Designing a minibinder against a Rhodococcus DUF4913 protein

The target is a DUF4913 domain-containing protein from Rhodococcus, possibly just one domain of it, and the binder is a helical protein of 75 residues.

Target sequence: MGKGSEDLPAPAFTRLEDFVQHYLCEVVNRKIGPQPSHGLAWDARWWRHSEVVARLTALWWAFEDVRASADDPSAMSNWWIRHCDPHLRVLRDGETGPMSHATDDGTWLGHGELDAGHPPEGWTRPSRLTP

Starting binder: HHSSGSSPETRERLAELAEAADELEELMERYDRGPGGEGAAELDRRIRSVMRRIRPLMEAIPEDELLAFLARLNQ

The two are predicted to dock like this:
């Protein structure tokens, strides 16, 4: 048994895009042939979508943390089951996901932001329903 | 302190996470420049220390607030 696990405190990826391109997208096999959008989706221009970037950042930070826990082989399995799989289920949903309408030529720019009104002046979030 | 609103604890954790995220970004940029004179081992230790601070914060912050924070980091 070498010193590999104790000698790997270094980051595997110092940039989010490298984690995405050189780990996540290579390890998660492509499930879709040339068919777009129904079932599973992915946008090559993933950085256009704020929800995608947020979820991938969380995955990347967790990935780097669990790699530093070199003596616990269950940590990487937990990363997959507890973090990666749930996020990918959202990210890759071809009907409702943030990349659901991605096109090969990049002409789809993403879903619009959720429309929100503003509360009226004086509105405060209730802390309780009864005094 | 689990009131119906954003708790003081969550606000404190988000502030701490923001500081840690800024530090992590700086350390990763220094690592990209290469371990010129400063010793890669020292950078590795600092990066690991910051990641250890980040992990419990990510676990303690409600998921929707964490994701909102991370989306804003990309501004």
């Amino acid at each position: 048994m070498g010193k590999g696990s104790e000698d790997l405190p270094a980051p595997a990826f110092t940039r989010l895009e490298d984690f995405v391109q050189h780990y996540l997208c290579e390890v998660v096999n492509r499930k879709i042939g040339p068919q777009p959008s129904h079932g599973l989706a992915w946008d090559a221009r993933w950085w256009r979508h704020s929800e995608v970037v947020a979820r991938l950042t969380a995955l990347w930070w967790a990935f780097e943390d669990v790699r530093a826990s070199a003596d616990d082989p269950s940590a990487m399995s937990n990363w997959w089951i507890r973090h990666c799989d749930p996020h990918l289920r959202v990210l890759r949903d071809g009907e409702t996901g943030p990349m659901s309408h991605a096109t090969d030529d990049g002409t789809w720019l993403g879903h619009g932001e959720l429309d929100a009104g503003h509360p009226p002046e004086g509105w405060t979030r209730p802390s309780r329903l009864t005094p | 302190h689990h009131s119906s609103g954003s708790s003081p604890e969550t606000r404190e954790r988000l502030a701490e996470l923001a500081e840690a995220a800024d530090e992590l970004e700086e350390l990763m940029e220094r690592y990209d420049r290469g371990p010129g004179g400063e010793g890669a081992a020292e950078l590795d230790r600092r990066i690991r220390s910051v990641m250890r601070r980040i992990r419990p914060l990510m676990e303690a912050i409600p998921e929707d607030e964490l994701l909102a924070f991370l989306a804003r980091l990309n501004q």

The site combines a helical face of the target, running from Ser50 to Ala68 and including Trp61 and Asp65, with a loop near its N-terminus that carries Pro11, Thr14 and Arg15. None of these binders has been made or tested, so every structure and outcome here is computed. Each variant is built on the template, the best design so far, and compared with it.

1. Leucine 67 to tyrosine edits a residue in the binder's third helix that rests against target Ala54 and Arg55. The resulting binder is predicted to grip the target less firmly than the template. It has no reliable pose, but the ring may be too bulky for this spot.

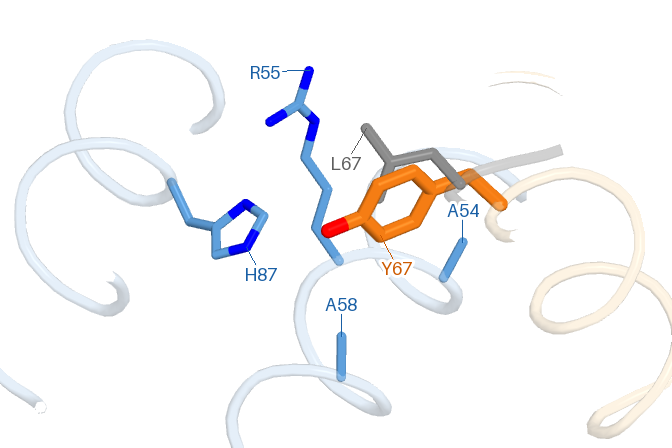
Leucine 67 to tyrosine near target Ala54, Arg55, Ala58 and His87, with the old side chain gray, the new one orange and target residues blue. These views use one predicted model apiece and draw its polar contacts as dashes; the text counts only contacts that most of the models share.

2. Leucine 24 to lysine replaces a first-helix contact with target Trp61. The variant shows much poorer predicted binding. Its placement is uncertain; probably a charged group is costly where leucine covered the tryptophan ring.

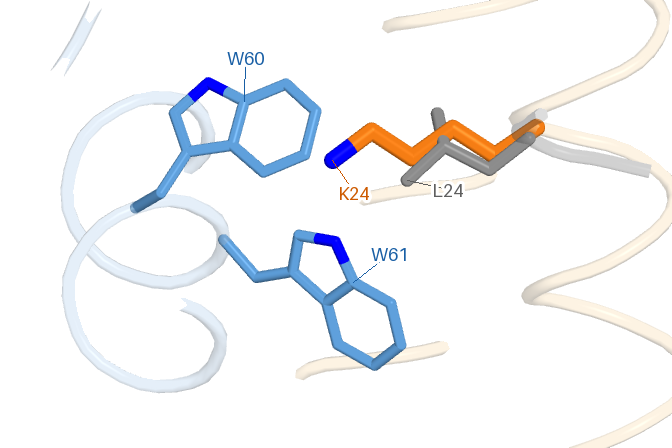
Leucine 24 to lysine, overlaid on the template's pose, with target Trp60 and Trp61.

3. Methionine 28 to glutamine comes with leucine 70 to alanine. The methionine lies against target Pro11 and Thr14, the leucine against Ala54, Ala58 and Trp61. The modelled complex appears less stable than the template's, and its geometry is unresolved. Both edits remove nonpolar surface, so either could be responsible.

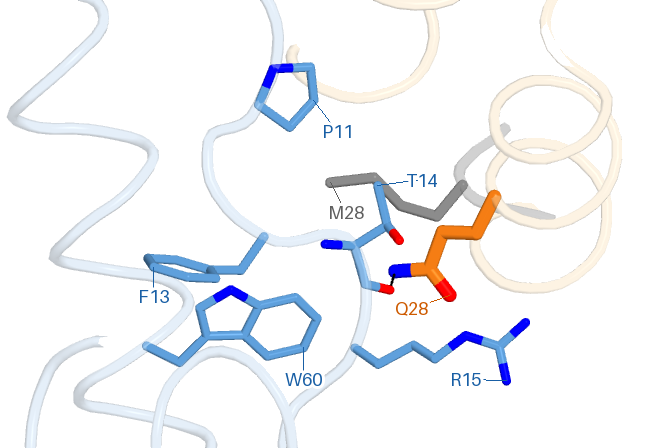
Methionine 28 to glutamine with target Pro11, Phe13, Thr14, Arg15 and Trp60.

4. Serine 4 to arginine is paired with alanine 21 to glutamate. The serine, in a loop, only grazes target Arg125, while the alanine meets Trp61. The prediction is a regression from the template, without a dependable pose. I suspect the carboxylate beside Trp61, though the edits are not separated.

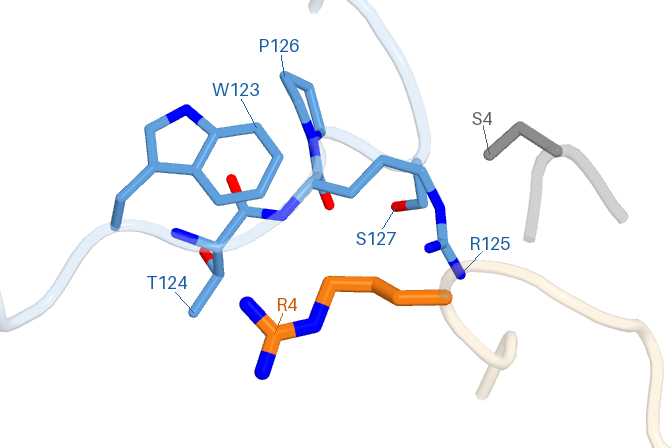
Serine 4 to arginine, overlaid on the template's pose, near target Trp123 through Ser127.

5. Leucine 67 to phenylalanine returns to the contact with target Ala54 and Arg55. For binding, this presumably makes the binder inferior to the template. No pose is convincing, but since phenylalanine fares like tyrosine, the ring seems a likelier problem than the hydroxyl.

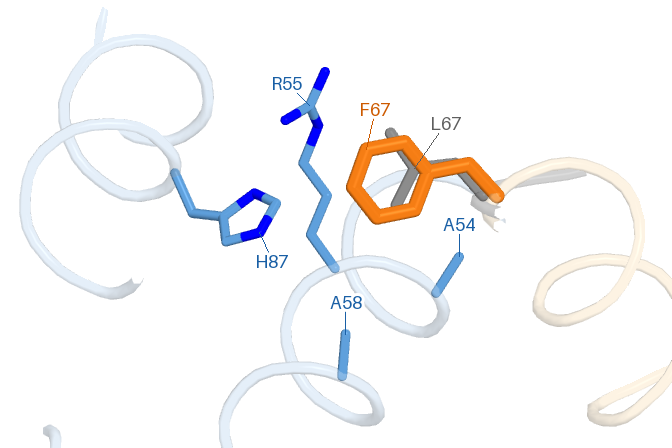
Leucine 67 to phenylalanine with target Ala54, Arg55, Ala58 and His87.

6. Arginine 52 to glutamate and arginine 55 to lysine both fall in the binder's second helix. The first arginine brushes target Asp65, and the second lies against it and forms a salt bridge. The variant is expected to grip about as firmly as the template, which stays. Glu52 makes no lasting contact, and Lys55 touches Asp65 without the bridge, suggesting that this ion pair is dispensable.

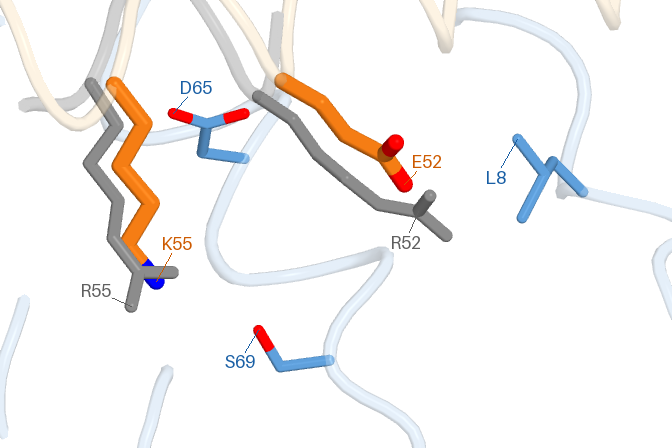
Arginine 55 to lysine and arginine 52 to glutamate with target Leu8, Asp65 and Ser69.

7. Arginine 55 to phenylalanine changes the binder's salt-bridge partner for target Asp65. Computed binding is poorer. The new contacts cannot be trusted, but a rigid nonpolar ring plausibly suits the carboxylate less than a flexible, positive side chain.

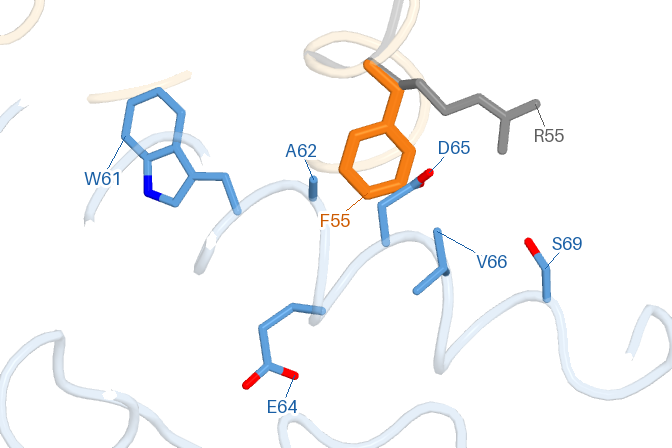
Arginine 55 to phenylalanine, overlaid on the template's pose, with target Trp61, Ala62, Glu64, Asp65 and Val66.

8. Leucine 70 to alanine, now alone, shortens the side chain touching target Ala54, Ala58 and Trp61. The complex is predicted to be far less stable, and no clear pose emerges. Alanine probably leaves a gap over the two small target residues. Why the loss is greater than in variant 3, which includes this edit, is unexplained.

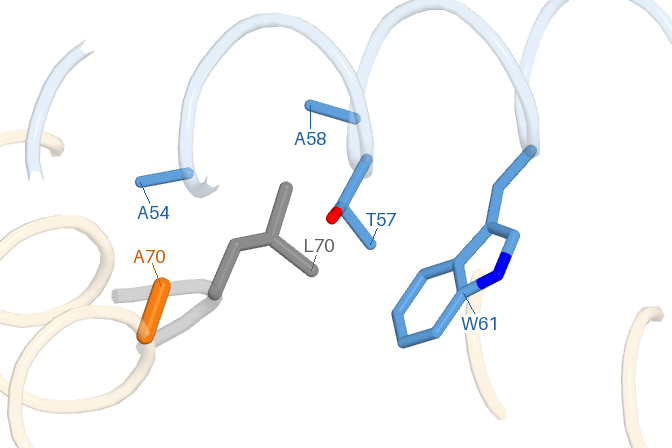
Leucine 70 to alanine with target Ala54, Thr57, Ala58 and Trp61.

9. Arginine 48 to tyrosine alters a second-helix residue that leans on target Ala68. The computed result is essentially no change, so the template stays. Tyr48 keeps Ala68 and reaches Leu8, while binder Met51 loses its contact with Asp65; the gain and loss may cancel.

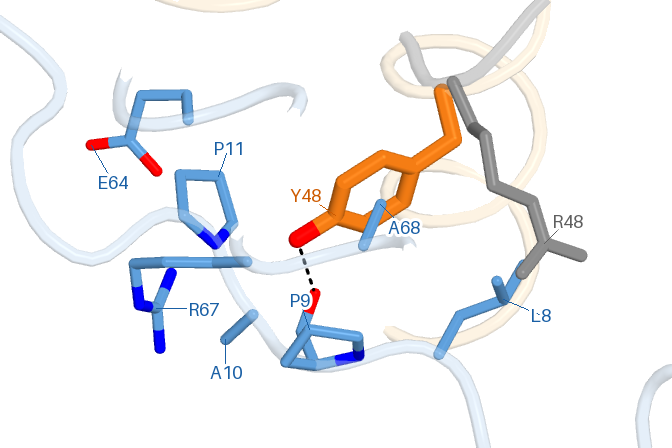
Arginine 48 to tyrosine with target Leu8 through Pro11, Glu64, Arg67 and Ala68.

10. Arginine 55 to lysine, by itself, revisits the binder's salt bridge to target Asp65. Predicted binding is on par with the template, and the edit is not kept. This time lysine preserves both packing and bridge, so either basic residue seems to serve.

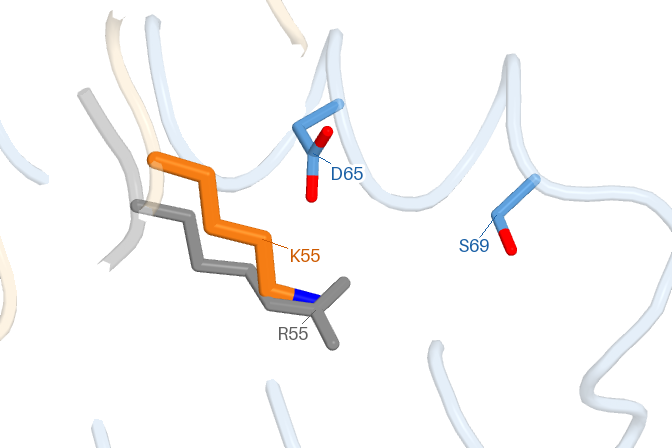
Arginine 55 to lysine with target Asp65 and Ser69.

11. Arginine 48 to histidine again changes the contact with target Ala68. This yields a binder predicted to grip more firmly, and it becomes the template. His48 touches Leu8, Pro9 and Ala68 and hydrogen bonds to the Pro9 backbone. Tyrosine also reached Leu8, so the advantage probably comes from how the smaller, polar ring fits the loop.

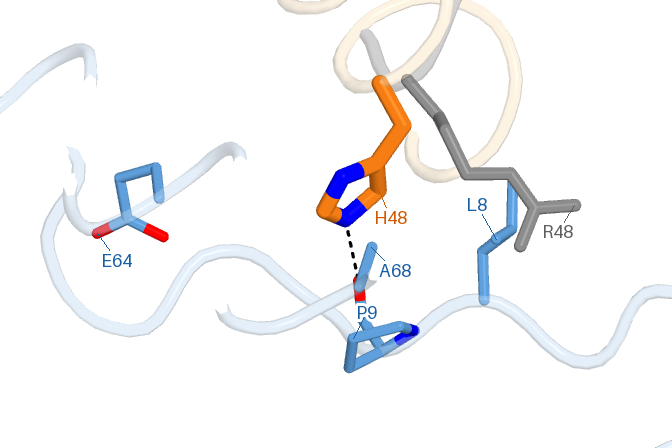
Arginine 48 to histidine with target Leu8, Pro9, Glu64 and Ala68.

12. Alanine 21 to valine accompanies tyrosine 31 to glutamate. The alanine touches target Trp61, and the tyrosine covers Pro11 and Thr14. The variant shows far poorer modelled binding, with no settled pose. Valine may crowd the tryptophan, or glutamate may be a poor substitute for a ring against proline.

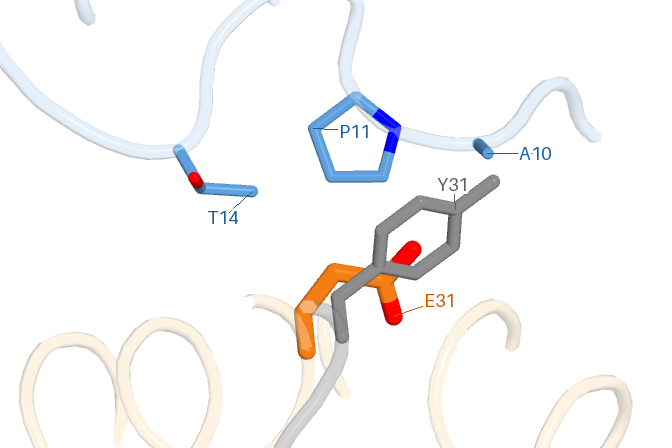
Tyrosine 31 to glutamate with target Ala10, Pro11 and Thr14.

13. Leucine 67 to tyrosine is repeated on the His48 template, at the contact with target Ala54 and Arg55. The predicted complex appears much less stable. Tyr67 keeps Arg55, and touches and hydrogen bonds to His87, but loses Ala54. The new bond apparently cannot make up for leucine's close fit against the helix.

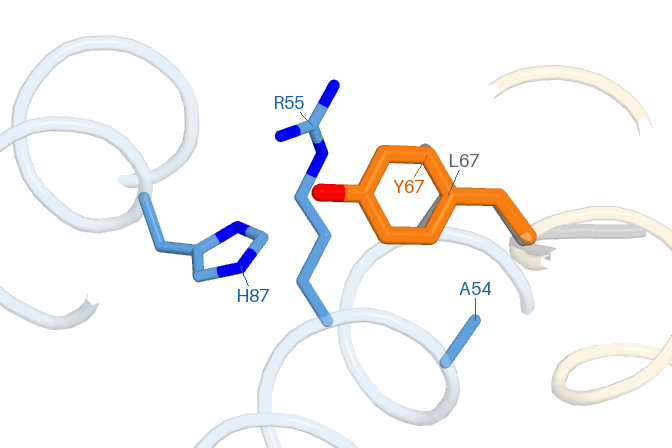
Leucine 67 to tyrosine with target Ala54, Arg55 and His87.

14. Methionine 51 to phenylalanine is combined with leucine 67 to isoleucine. In this template the methionine contacts target Glu64 and Asp65, and the leucine Ala54 and Arg55. The prediction is a large improvement, and both edits enter the template. Phe51 adds Trp61 to its contacts, while Ile67 keeps leucine's partners. Binder Arg55 now reaches target Val66 and binder Met58 reaches Ala62, though His48 loses its hydrogen bond to Pro9. Aromatic packing against Trp61 is an attractive explanation, but neither edit is tried alone.

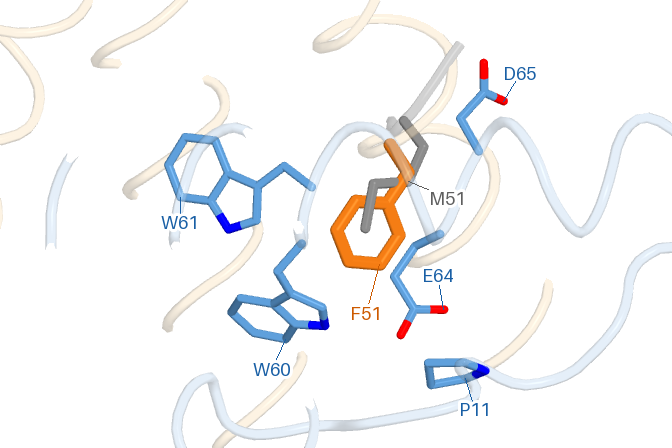
Methionine 51 to phenylalanine with target Pro11, Trp60, Trp61, Glu64 and Asp65.

15. Glutamate 59 to aspartate shortens a side chain that only skims target His83. This presumably leaves binding on par with the template, which is retained. Aspartate has the same charge and the same marginal contact, so little is likely at stake.

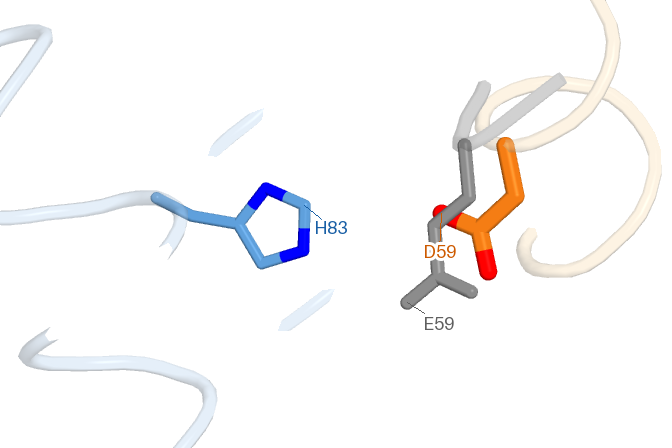
Glutamate 59 to aspartate with target His83.

16. Aspartate 44 to isoleucine comes with histidine 48 to phenylalanine. The aspartate sits against target Ala10, the histidine against Leu8 and Ala68. The binder is expected to grip far less firmly, and its position is poorly defined. This edge may need some polarity, although tyrosine was tolerated at 48 earlier and the blame cannot be divided.

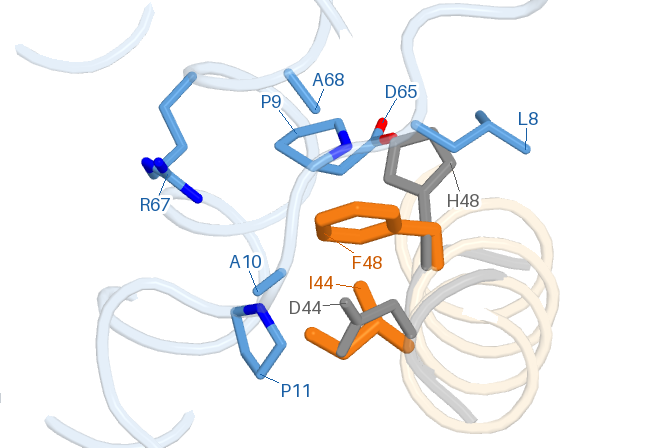
Aspartate 44 to isoleucine and histidine 48 to phenylalanine, overlaid on the template's pose, with target Leu8 through Pro11 and Ala68.

17. Isoleucine 67 to threonine and leucine 70 to tyrosine change two neighbours on target Ala54; the first also touches Arg55, the second Ala58 and Trp61. Predicted binding is much poorer, with no trustworthy pose. Threonine offers less nonpolar surface and tyrosine may not fit, and either could disrupt this patch.

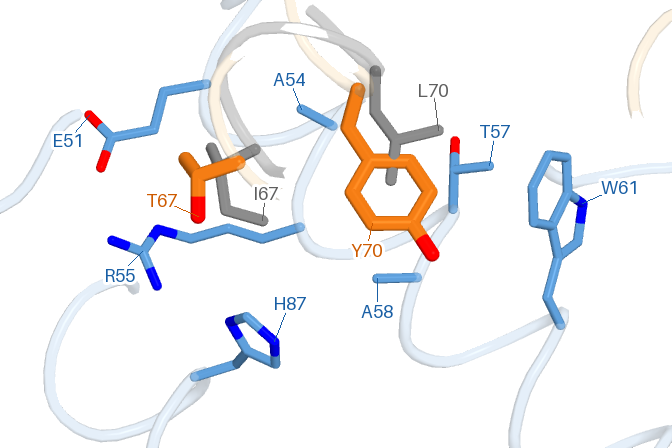
Leucine 70 to tyrosine and isoleucine 67 to threonine with target Ala54, Arg55, Ala58 and Trp61.

18. Glutamate 16 to glutamine neutralizes a binder residue with no persistent target contact. The modelled complex appears about as stable as the template's, and the edit is not adopted. Glutamine also stays clear of the target, which likely explains the indifference.

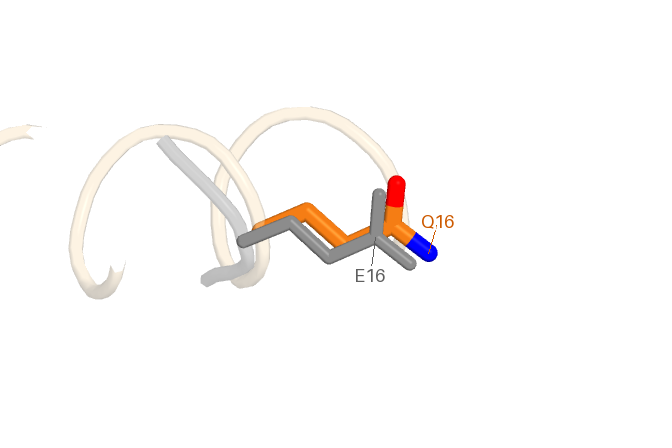
Glutamate 16 to glutamine, with no target residue close enough to draw.

The best design is variant 14, carrying arginine 48 to histidine, methionine 51 to phenylalanine and leucine 67 to isoleucine. It is predicted to bind far better than the start, with a confidently modelled interface.

Final binder: HHSSGSSPETRERLAELAEAADELEELMERYDRGPGGEGAAELDRRIHSVFRRIRPLMEAIPEDELIAFLARLNQ

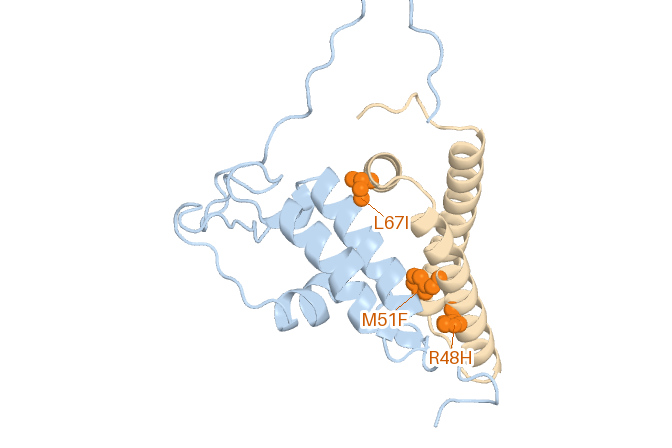
The whole final complex, with the target pale blue, the binder pale orange and side chains that differ from the start as orange spheres.

The predictions favor a nonpolar enclosure around target Trp61, built from binder Ala21, Leu24, Phe51, Ile54, Met58 and Leu70. Over target Ala54 and Ala58 they favor medium aliphatic side chains, with leucine or isoleucine at binder position 67 and leucine at 70. Binder Met28, Tyr31 and Ile47 cover target Pro11, and histidine is the preferred residue among those tried at 48, between Leu8 and Ala68.

Charged groups complete the modelled interface: binder Arg52 and Arg55 pair with target Asp65, Asp32 with target Arg15, and Glu63 with target Arg55. Lysine also serves at binder position 55, and conservative edits at 16 and 59 matter little. The predictions argue against charge at binder position 24, aromatic rings at 67, phenylalanine at 55 and shrinking Leu70. The unfavorable edits at 4, 21, 28, 31 and 44 come only in pairs, so they are weaker warnings.